The target is the gamma subunit of sarcosine oxidase from Alphaproteobacteria, possibly just one domain of it: MSNLKLKPEPPIGFNKKSFGDLTLIEEDDFSIVSVSLSIDRLPAFKKFVLDNFKTNIPEVGKSKFTKNKNMRIIGLQPGQFFILFERNSHHPVNEIKNMFGNDLFYSDQSDSWSVITISGSTILNALERICQLDLSLENFKVNDAQRTSMEHIGVILIRVDKNEFLLFSPRSSCSSFFHALTTSAKNIL

The starting design is a 66-residue minibinder: GIYPIDYDYYYFELDGRYRIQFTFFFVIYDDDDGEARYYKVSIDIKIDPDGHYRITINVRRYRVVD

Folding the sequences together gives this model.
Amino acid sequence: MSNLKLKPEPPIGFNKKSFGDLTLIEEDDFSIVSVSLSIDRLPAFKKFVLDNFKTNIPEVGKSKFTKNKNMRIIGLQPGQFFILFERNSHHPVNEIKNMFGNDLFYSDQSDSWSVITISGSTILNALERICQLDLSLENFKVNDAQRTSMEHIGVILIRVDKNEFLLFSPRSSCSSFFHALTTSAKNIL
Amino acid sequence: GIYPIDYDYYYFELDGRYRIQFTFFFVIYDDDDGEARYYKVSIDIKIDPDGHYRITINVRRYRVVD
């Protein structure tokens, strides 16, 4: 009959919650692709990204947003990146492989993580209760991206704007993380 | 019944570290009303140089949208 279009169900399903000036949004329109390469390939990869996206690949613990491709490159370890971008299919690796070529190693991480956007003027008050990192702007700048523990859950934390973070929690722990996050958000009201 | 739609696999080896991912996309039809439920399963296998390993399985339901 008609062509089927399929969208993943968000892992938690809360959509949006507000706590005073603080807003939590469950992101369901992102794909995540892991890109891995040996260290000796980094110079070629750096040149490729600069030539095709007019940006430098991020250092470990940093991310970069590419305007012309509408994607964020996240530096996790030497030779290890996540690519965060708009969801177009349930097989996003082909989209990234078409951009970066066949000489890199890929995996689909879209279903491995829950992604929450947290925004508002009281973010640091909420996050400092459950995060060990110093999240002041001086010590955690815009585009910084760090793995850390929050309530014994391994989380990737990215500052995307002065008052806006992305929080990646493992799919297996995302409900527990969400409860810890909302409990902290309620406690600062 | 269960019916396969698609699958992929990826593997990576560097310095004795292996990372292997299988993804399976399938549909299950309810025997009574024929309702279609779509699922994607990802199986991630990580093997370290010392032989220690971890296996992670993620299942996610997909729904039909217009």
């Amino acid at each position: 009959m008609s062509n089927l279009k399929l969208k993943p169900e968000p892992p938690i399903g809360f959509n949006k919650k507000s706590f005073g000036d603080l807003t939590l949004i469950e992101e369901d329109d992102f794909s995540i692709v892991s890109v891995s390469l040996s260290i000796d390939r980094l110079p070629a990869f750096k040149k490729f990204v600069l030539d095709n996206f007019k940006t430098n690949i991020p250092e470990v613990g940093k991310s970069k947003f590419t305007k012309n491709k509408n994607m964020r490159i996240i530096g996790l370890q030497p030779g290890q990146f996540f690519i965060l971008f708009e969801r177009n299919s349930h097989h996003p690796v082909n989209e990234i492989k078409n951009m970066f070529g066949n000489d890199l190693f890929y995996s689909d991480q879209s279903d491995s993580w829950s992604v929450i956007t947290i925004s508002g003027s009281t973010i640091l008050n909420a996050l400092e209760r459950i995060c060990q990192l110093d999240l002041s702007l001086e010590n955690f700048k815009v585009n910084d991206a760090q793995r850390t523990s929050m309530e014994h859950i391994g989380v990737i934390l990215i500052r995307v704007d002065k008052n806006e973070f992305l929080l990646f929690s493992p799919r297996s722990s995302c409900s527990s993380f969400f409860h810890a996050l909302t409990t902290s958000a309620k406690n600062i009201l | 019944g269960i019916y396969p739609i698609d699958y992929d696999y990826y593997y990576f080896e560097l310095d004795g570290r292996y990372r292997i991912q299988f993804t399976f996309f399938f549909v299950i039809y309810d025997d009574d009303d024929g309702e279609a439920r779509y699922y994607k399963v990802s199986i991630d296998i990580k093997i370290d140089p010392d032989g220690h390993y971890r296996i992670t399985i993620n299942v996610r339901r997909y729904r039909v949208v217009d």

The binder meets the target with four strands. Strand 4 and the tail after it form backbone hydrogen bonds with target Lys5, Lys7 and Glu9, while binder Lys40, Arg60 and Tyr62 gather around target Asp111. Strand 1 runs past target His91, Val93, Tyr106 and Phe105, a mixture of polar and greasy surface.

Every structure and every effect on binding described here is computed, not measured. Each mutant is made from, and compared with, the best design so far, called the baseline.

The first mutant is Y10N, in strand 1, where the tyrosine lies against target Val93, Tyr106 and Ser107. Predicted affinity falls. Asparagine reaches only Val93, and hydrogen bonds from binder Asp8, Lys40 and Asp44 disappear too. A short amide probably cannot cover the surface that the ring does.

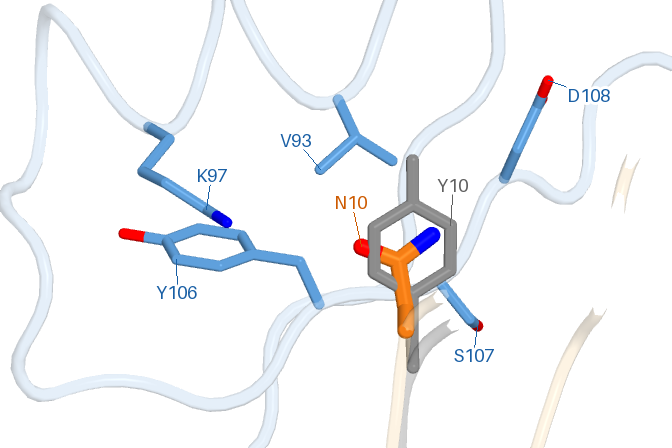
Y10N beside target Val93, Tyr106 and Ser107, with the old side chain in gray, the new one in orange and target residues in blue. Each close-up shows one of several predicted models, with close polar atoms joined by dashes; the text counts only contacts that most of the models share.

V65I enlarges a tail residue that touches target Lys5 and Lys7 and pairs with the backbone of Lys5. Predicted affinity holds about steady, so valine stays. Isoleucine makes the same contacts, and an extra methyl group presumably has little to add to a backbone hydrogen bond.

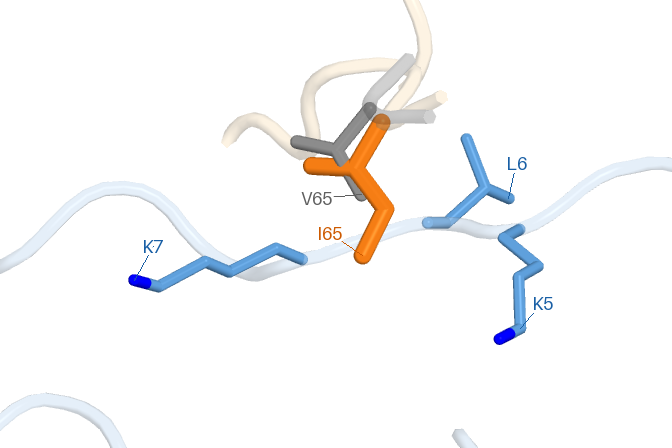
V65I next to target Lys5, Leu6 and Lys7.

The next mutant combines F12L, F25W, D44A and R63V, one mutation per strand. Binder Phe12 rests on target Ser36 and Phe105, and binder Phe25 on target Leu6 and His90. Binder Asp44 hydrogen-bonds to target Gln109, and binder Arg63 forms a salt bridge with target Glu9. The set is predicted to destabilize the complex greatly. The tryptophan adds target Met1, but the leucine loses Ser36, the alanine loses Gln109, and the valine keeps only a backbone bond to target Lys7. Several losses may be adding up.

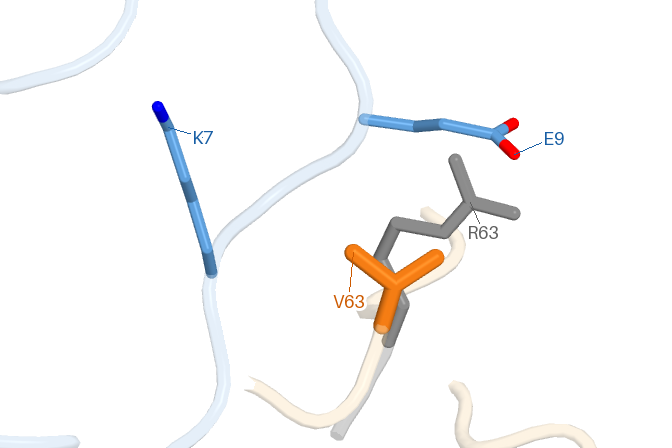
R63V with target Lys7 and Glu9.

F12S swaps the strand 1 ring that touches target Ser36 and Phe105 for a small polar group. Predicted affinity drops. Serine still meets Phe105 but not Ser36, and binder Tyr10 lets go of target Ser107. In this baseline, the ring may help to seat the surrounding strand.

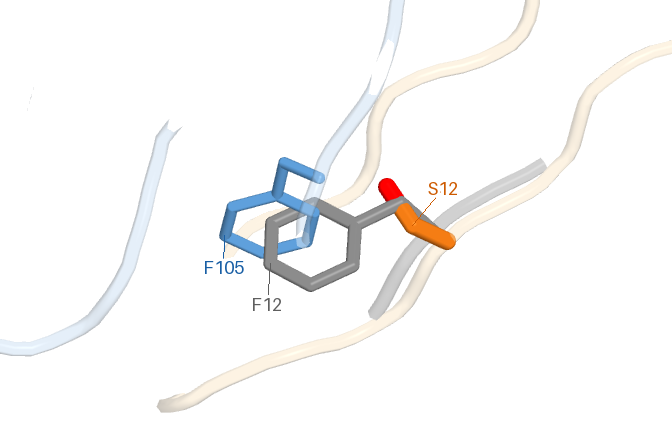
F12S near target Phe105, with the old binder laid onto the new pose.

Y10E, K40I, D44T and Y62M arrive together. Binder Tyr10 covers the patch around target Val93, and binder Asp44 bonds to target Gln109. In strand 3, Lys40 pairs with target Asp108 and Asp111, while in strand 4, Tyr62 lies along target Leu6 to Pro8 and bonds to Asp111. Predicted affinity falls steeply, and the binder can no longer be placed reliably. Depriving the target's aspartates of polar partners is a plausible cause, though no mutation can be singled out.

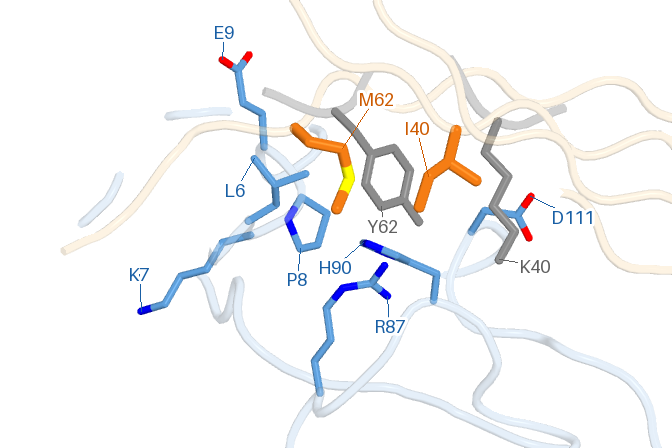
Y62M and K40I among target Leu6, Pro8, His90 and Asp111.

R19A shortens a strand 2 arginine that has no lasting contact with the target. The mutation is predicted to destabilize the complex. Alanine makes no lasting contact either, so the contacts do not explain this result.

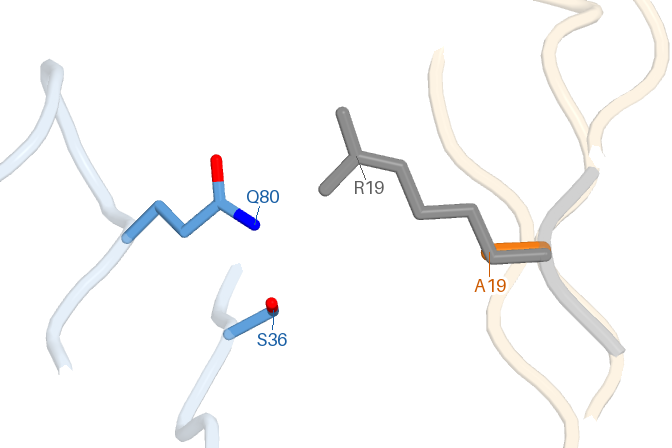
R19A with target Ser36 and Gln80.

F12Q puts an amide where the phenyl ring meets target Ser36 and Phe105. Predicted affinity falls. Glutamine hydrogen-bonds to the backbone of target Asn102 and Leu104, but the ring's packing is gone, and nearby binder residues lose target Ser38 and Ser107. New hydrogen bonds must repay the cost of taking polar groups out of water, and these may leave too little to offset the lost packing.

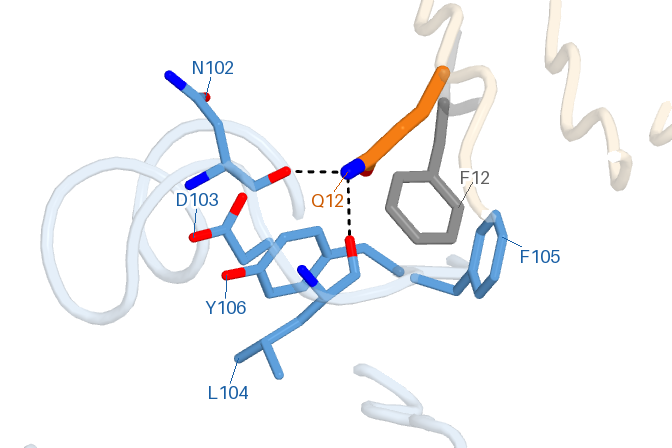
F12Q near target Asn102, Leu104 and Phe105, with the old binder laid onto the new pose.

F12L, now alone, offers target Ser36 and Phe105 an aliphatic side chain in place of the ring. This is predicted to destabilize the complex. Leucine retains only Phe105, and farther off, binder Arg63 loses its salt bridge to target Glu9. Being hydrophobic is apparently not enough to stand in for phenylalanine in this setting.

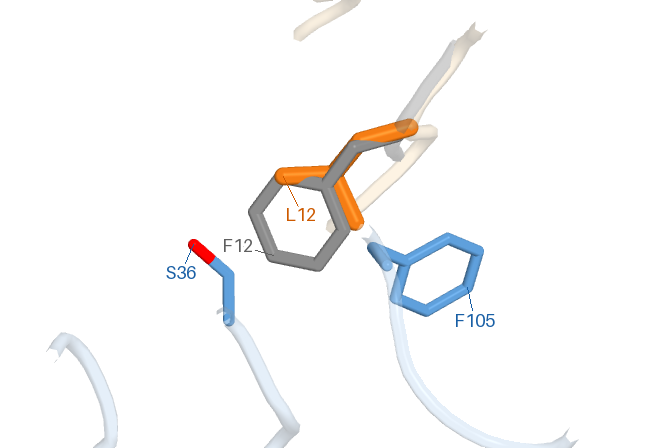
F12L beside target Ser36 and Phe105.

Another mutant carries D8S, Y10W and Y11V in strand 1, with Y38L in strand 3. On the target, the old residues respectively bond to His91, cover the Val93 patch, graze Phe105, and lean on Leu4 and Leu6. A large fall in predicted affinity follows. With no trustworthy arrangement of the complex, there are no new contacts to read, but replacing three tyrosines may reshape the binding face too much.

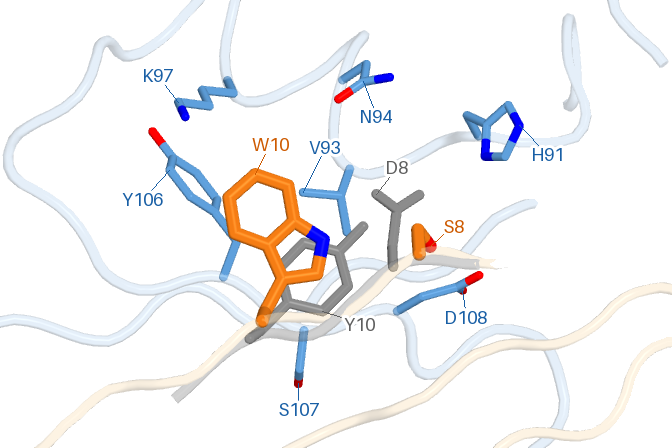
Y10W and D8S near target His91, Val93 and Tyr106.

D8N removes the charge from the aspartate that hydrogen-bonds to target His91. Predicted affinity is essentially unchanged, and the mutation is not adopted. Asparagine keeps the bond, which suggests that this contact does not need a negative charge.

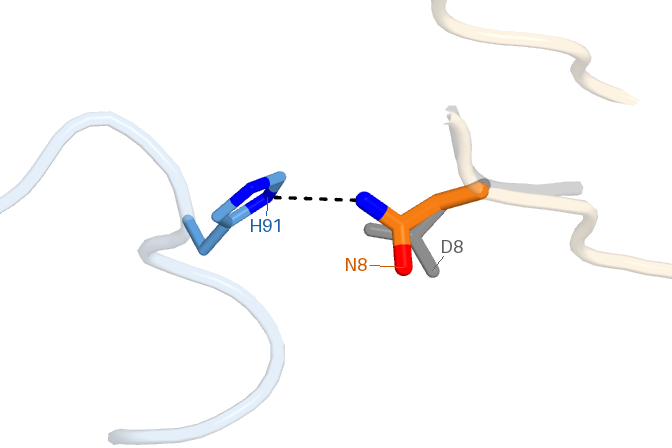
D8N beside target His91.

Y10E, by itself, places an acid where tyrosine covers target Val93, Tyr106 and Ser107. Predicted affinity goes down. Glutamate holds on to Val93 and gains a salt bridge with target Lys97, but gives up Tyr106 and Ser107. As with asparagine, the tyrosine's fit seems to be missed, and the new charge pair does not make up for it.

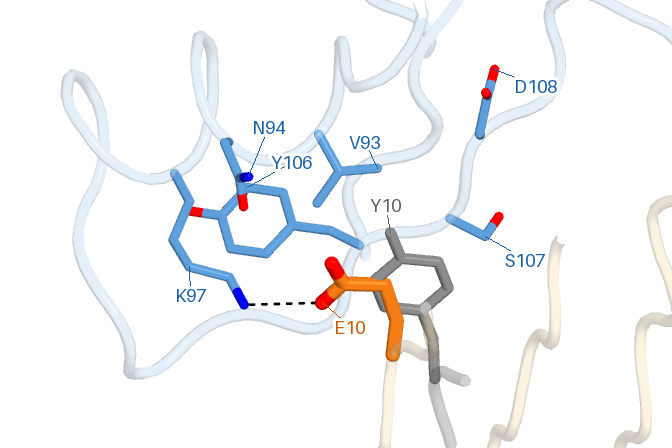
Y10E among target Val93, Lys97, Tyr106 and Ser107.

D8E, F25Y, Y62R and R63Y are tested as a group. In that order, the old residues engage the target at His91, at Leu6 and His90, at Leu6 to Pro8 plus Asp111, and at Lys7 and Glu9. Predicted affinity stays about level, leaving the starting design as the baseline. Binder Arg62 keeps the tyrosine's packing and forms a salt bridge with Asp111, and binder Tyr25 bonds to the His90 backbone. Meanwhile, position 63 loses its salt bridge and binder Tyr10 loses some packing, so gains and losses may cancel.

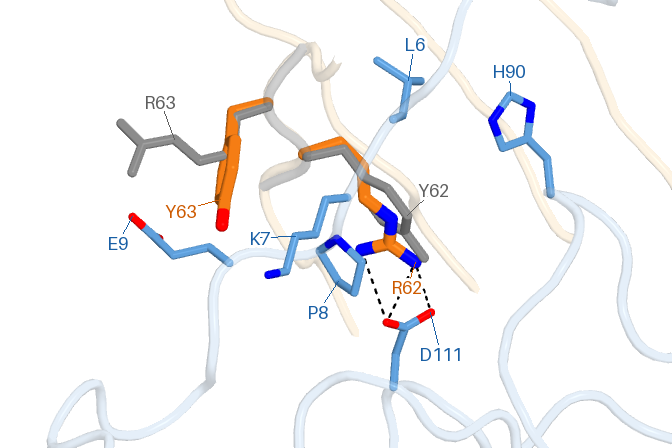
Y62R and R63Y along target Leu6 to Glu9 and Asp111.

L14I moves the branch point of a strand 1 side chain that touches target Ser38. Predicted affinity rises, and this mutant becomes the baseline. Isoleucine keeps Ser38 and adds target Ser36, Leu37 and Phe105. Since the two side chains are the same size, shape is the likely reason. Residues that branch close to the backbone also tend to suit strands.

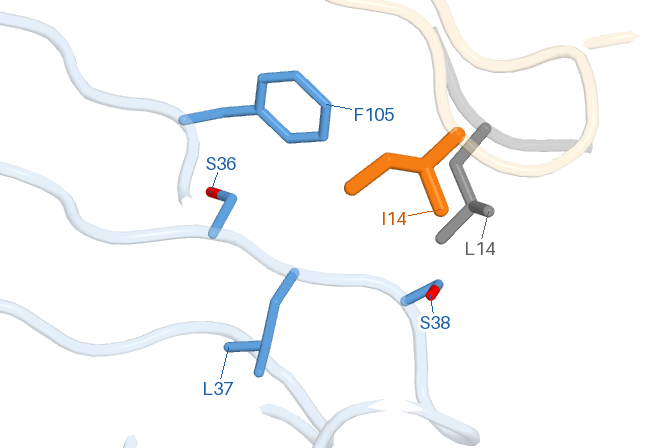
L14I against target Ser36, Leu37, Ser38 and Phe105.

Onto this baseline go F12L, Y38F, R60M and R63Y. Binder Phe12 touches target Ser36 and Phe105, binder Tyr38 touches target Leu4 and Leu6, and binder Arg63 pairs with target Glu9. In strand 4, Arg60 forms a salt bridge with target Asp111 and bonds to the backbone of target Glu9 and Ser110. Predicted affinity falls sharply. Methionine still packs against the target but makes none of those polar links, and the other mutated positions lose Ser36, Leu4 and the Glu9 salt bridge. Losing the Arg60 network probably contributes, though F12L has already proved unfavorable alone.

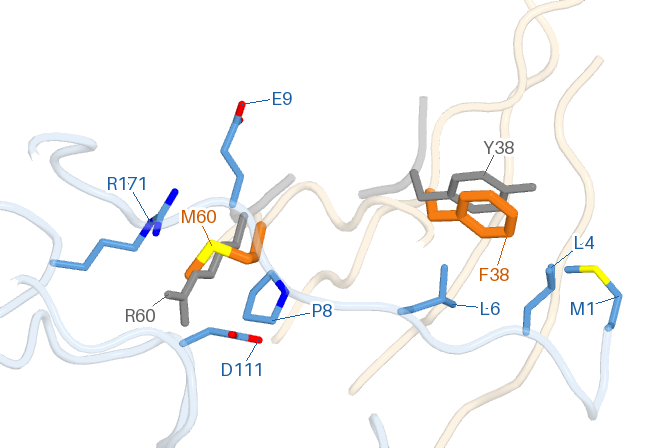
R60M and Y38F with target Leu4, Leu6, Pro8, Asp111 and Arg171.

F12I, K40V, D44F and Y62I put hydrophobic side chains at four positions. The old residues meet the target at, respectively, Ser36 and Phe105, Asp108 and Asp111, Gln109, and Leu6 to Pro8 plus Asp111. The combination is predicted to destabilize the complex severely, and no dependable binding pose emerges. This again hints that the target's acidic patch needs polar partners, without isolating any one of them.

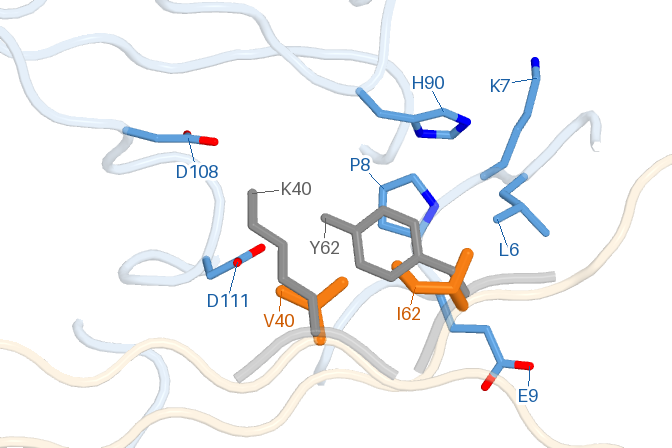
Y62I and K40V near target Leu6, Pro8, Asp108 and Asp111.

Next come D6E, Y10W, D44E and R60Q. Binder Asp6 and Asp44 bond to target His91 and Gln109 respectively, while binder Tyr10 covers the Val93 patch and binder Arg60 pairs with target Asp111. Predicted affinity plunges. The glutamates preserve their predecessors' hydrogen bonds, but tryptophan touches only target Ser107. Glutamine bonds to target Arg171, whose positive charge sat close to the old arginine's, yet it loses the salt bridge and the bond to target Ser110. Positions 10 and 60 are therefore the likelier culprits.

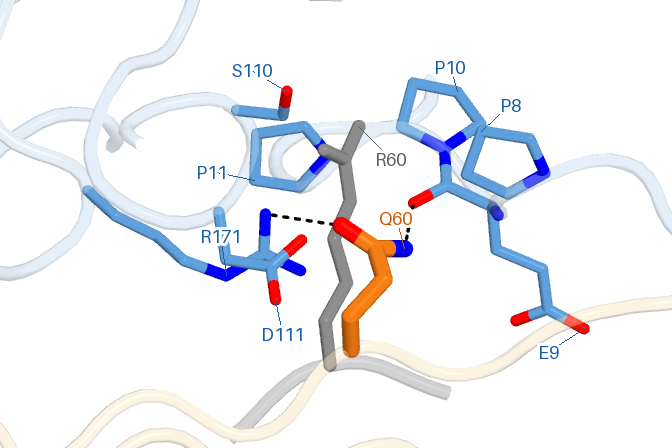
R60Q among target Glu9, Ser110, Asp111 and Arg171.

D6E, D8N, F12A and K40R make up another mutant. Binder Asp6 and Asp8 bond to target His91, binder Phe12 rests on target Ser36 and Phe105, and binder Lys40 pairs with target Asp108 and Asp111. Together they are predicted to stabilize the complex, and all four mutations join L14I in the baseline.

The glutamate now bonds to target His90 as well as His91, the asparagine both bonds to and lies against His91, and the arginine maintains the salt bridges. Alanine still touches Phe105. Binder Tyr10 gains a bond to the backbone of target Tyr106, while binder Ile14 trades target Ser36, Leu37 and Ser38 for Asp103. Strand 1 may be settling differently, which could make the Phe12 ring dispensable here, but the credit belongs to the set as a whole.

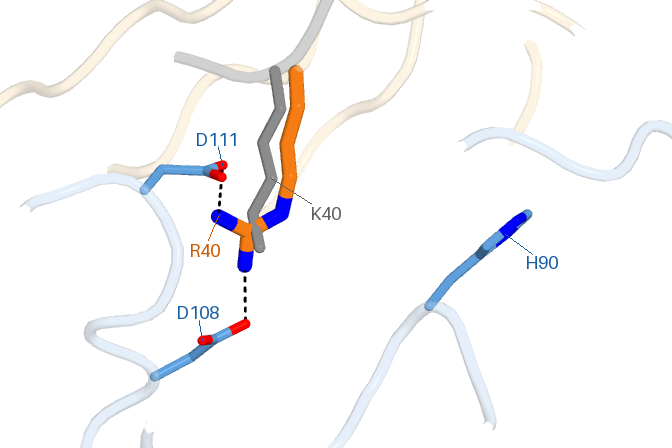
K40R with target His90, Asp108 and Asp111.

Q21L replaces a strand 2 glutamine that lies against target Asp108 and hydrogen-bonds to its backbone. Predicted affinity falls a long way. Leucine contacts target Val93 instead, binder Asn58 loses target Asp111, and binder Ile5 loses target Leu4. The amide's bond, which leucine cannot make, probably helps to hold the binder's strands in position on the target.

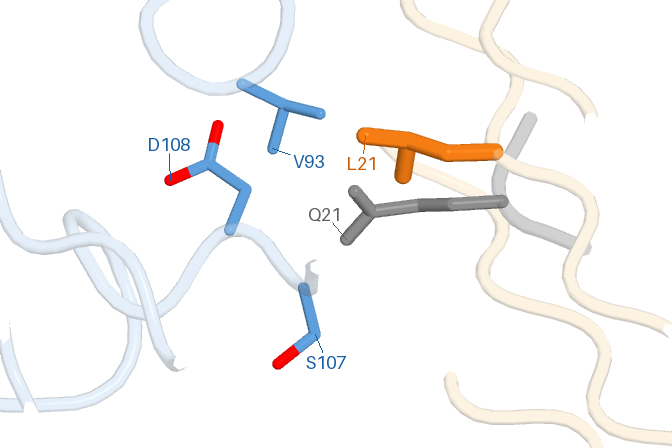
Q21L near target Val93, Ser107 and Asp108.

The best design overall carries D6E, D8N, F12A, L14I and K40R, with a confidently modelled interface and higher predicted affinity than the start: GIYPIEYNYYYAEIDGRYRIQFTFFFVIYDDDDGEARYYRVSIDIKIDPDGHYRITINVRRYRVVD

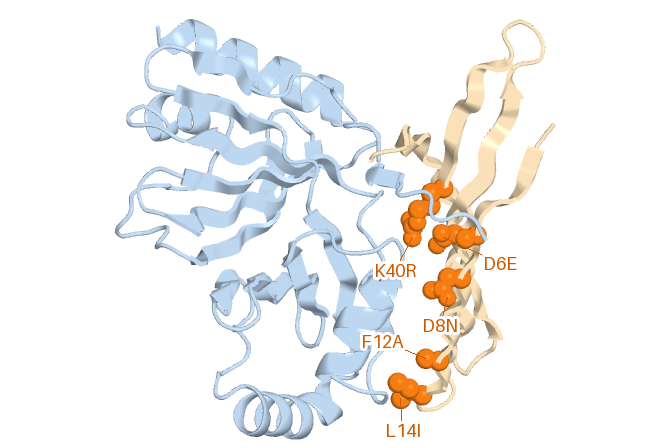
The final complex, with the target in pale blue, the binder in pale orange and side chains that differ from the start as orange spheres.

For this target, the predictions favor a polar center with well-fitted packing beside it. Binder Gln21 supplies an amide to the backbone of target Asp108, and positive side chains at binder positions 40 and 60 face the acidic patch of Asp108 and Asp111. Position 62 appears to need a side chain that both packs and reaches Asp111, as tyrosine and arginine do. Of these, only position 21 is tested alone. Along the edge, strand 4 and the tail pair with the target's backbone, and valine or isoleucine serves about equally at position 65.

On strand 1, the predictions favor tyrosine at position 10 over target Val93 and Tyr106, isoleucine at 14 beside target Phe105, and hydrogen-bonding side chains at 6 and 8 for the target's histidines. Position 12 depends on context: phenylalanine beats serine, glutamine and leucine in the starting design, yet alanine is part of the best combination.

The predictions argue against trading Gln21 for leucine, Tyr10 for a smaller polar residue, or Arg19 for alanine. They also disfavor combinations that remove the positive charge at binder position 40 or 60, since every such mutant shows a large fall in predicted affinity.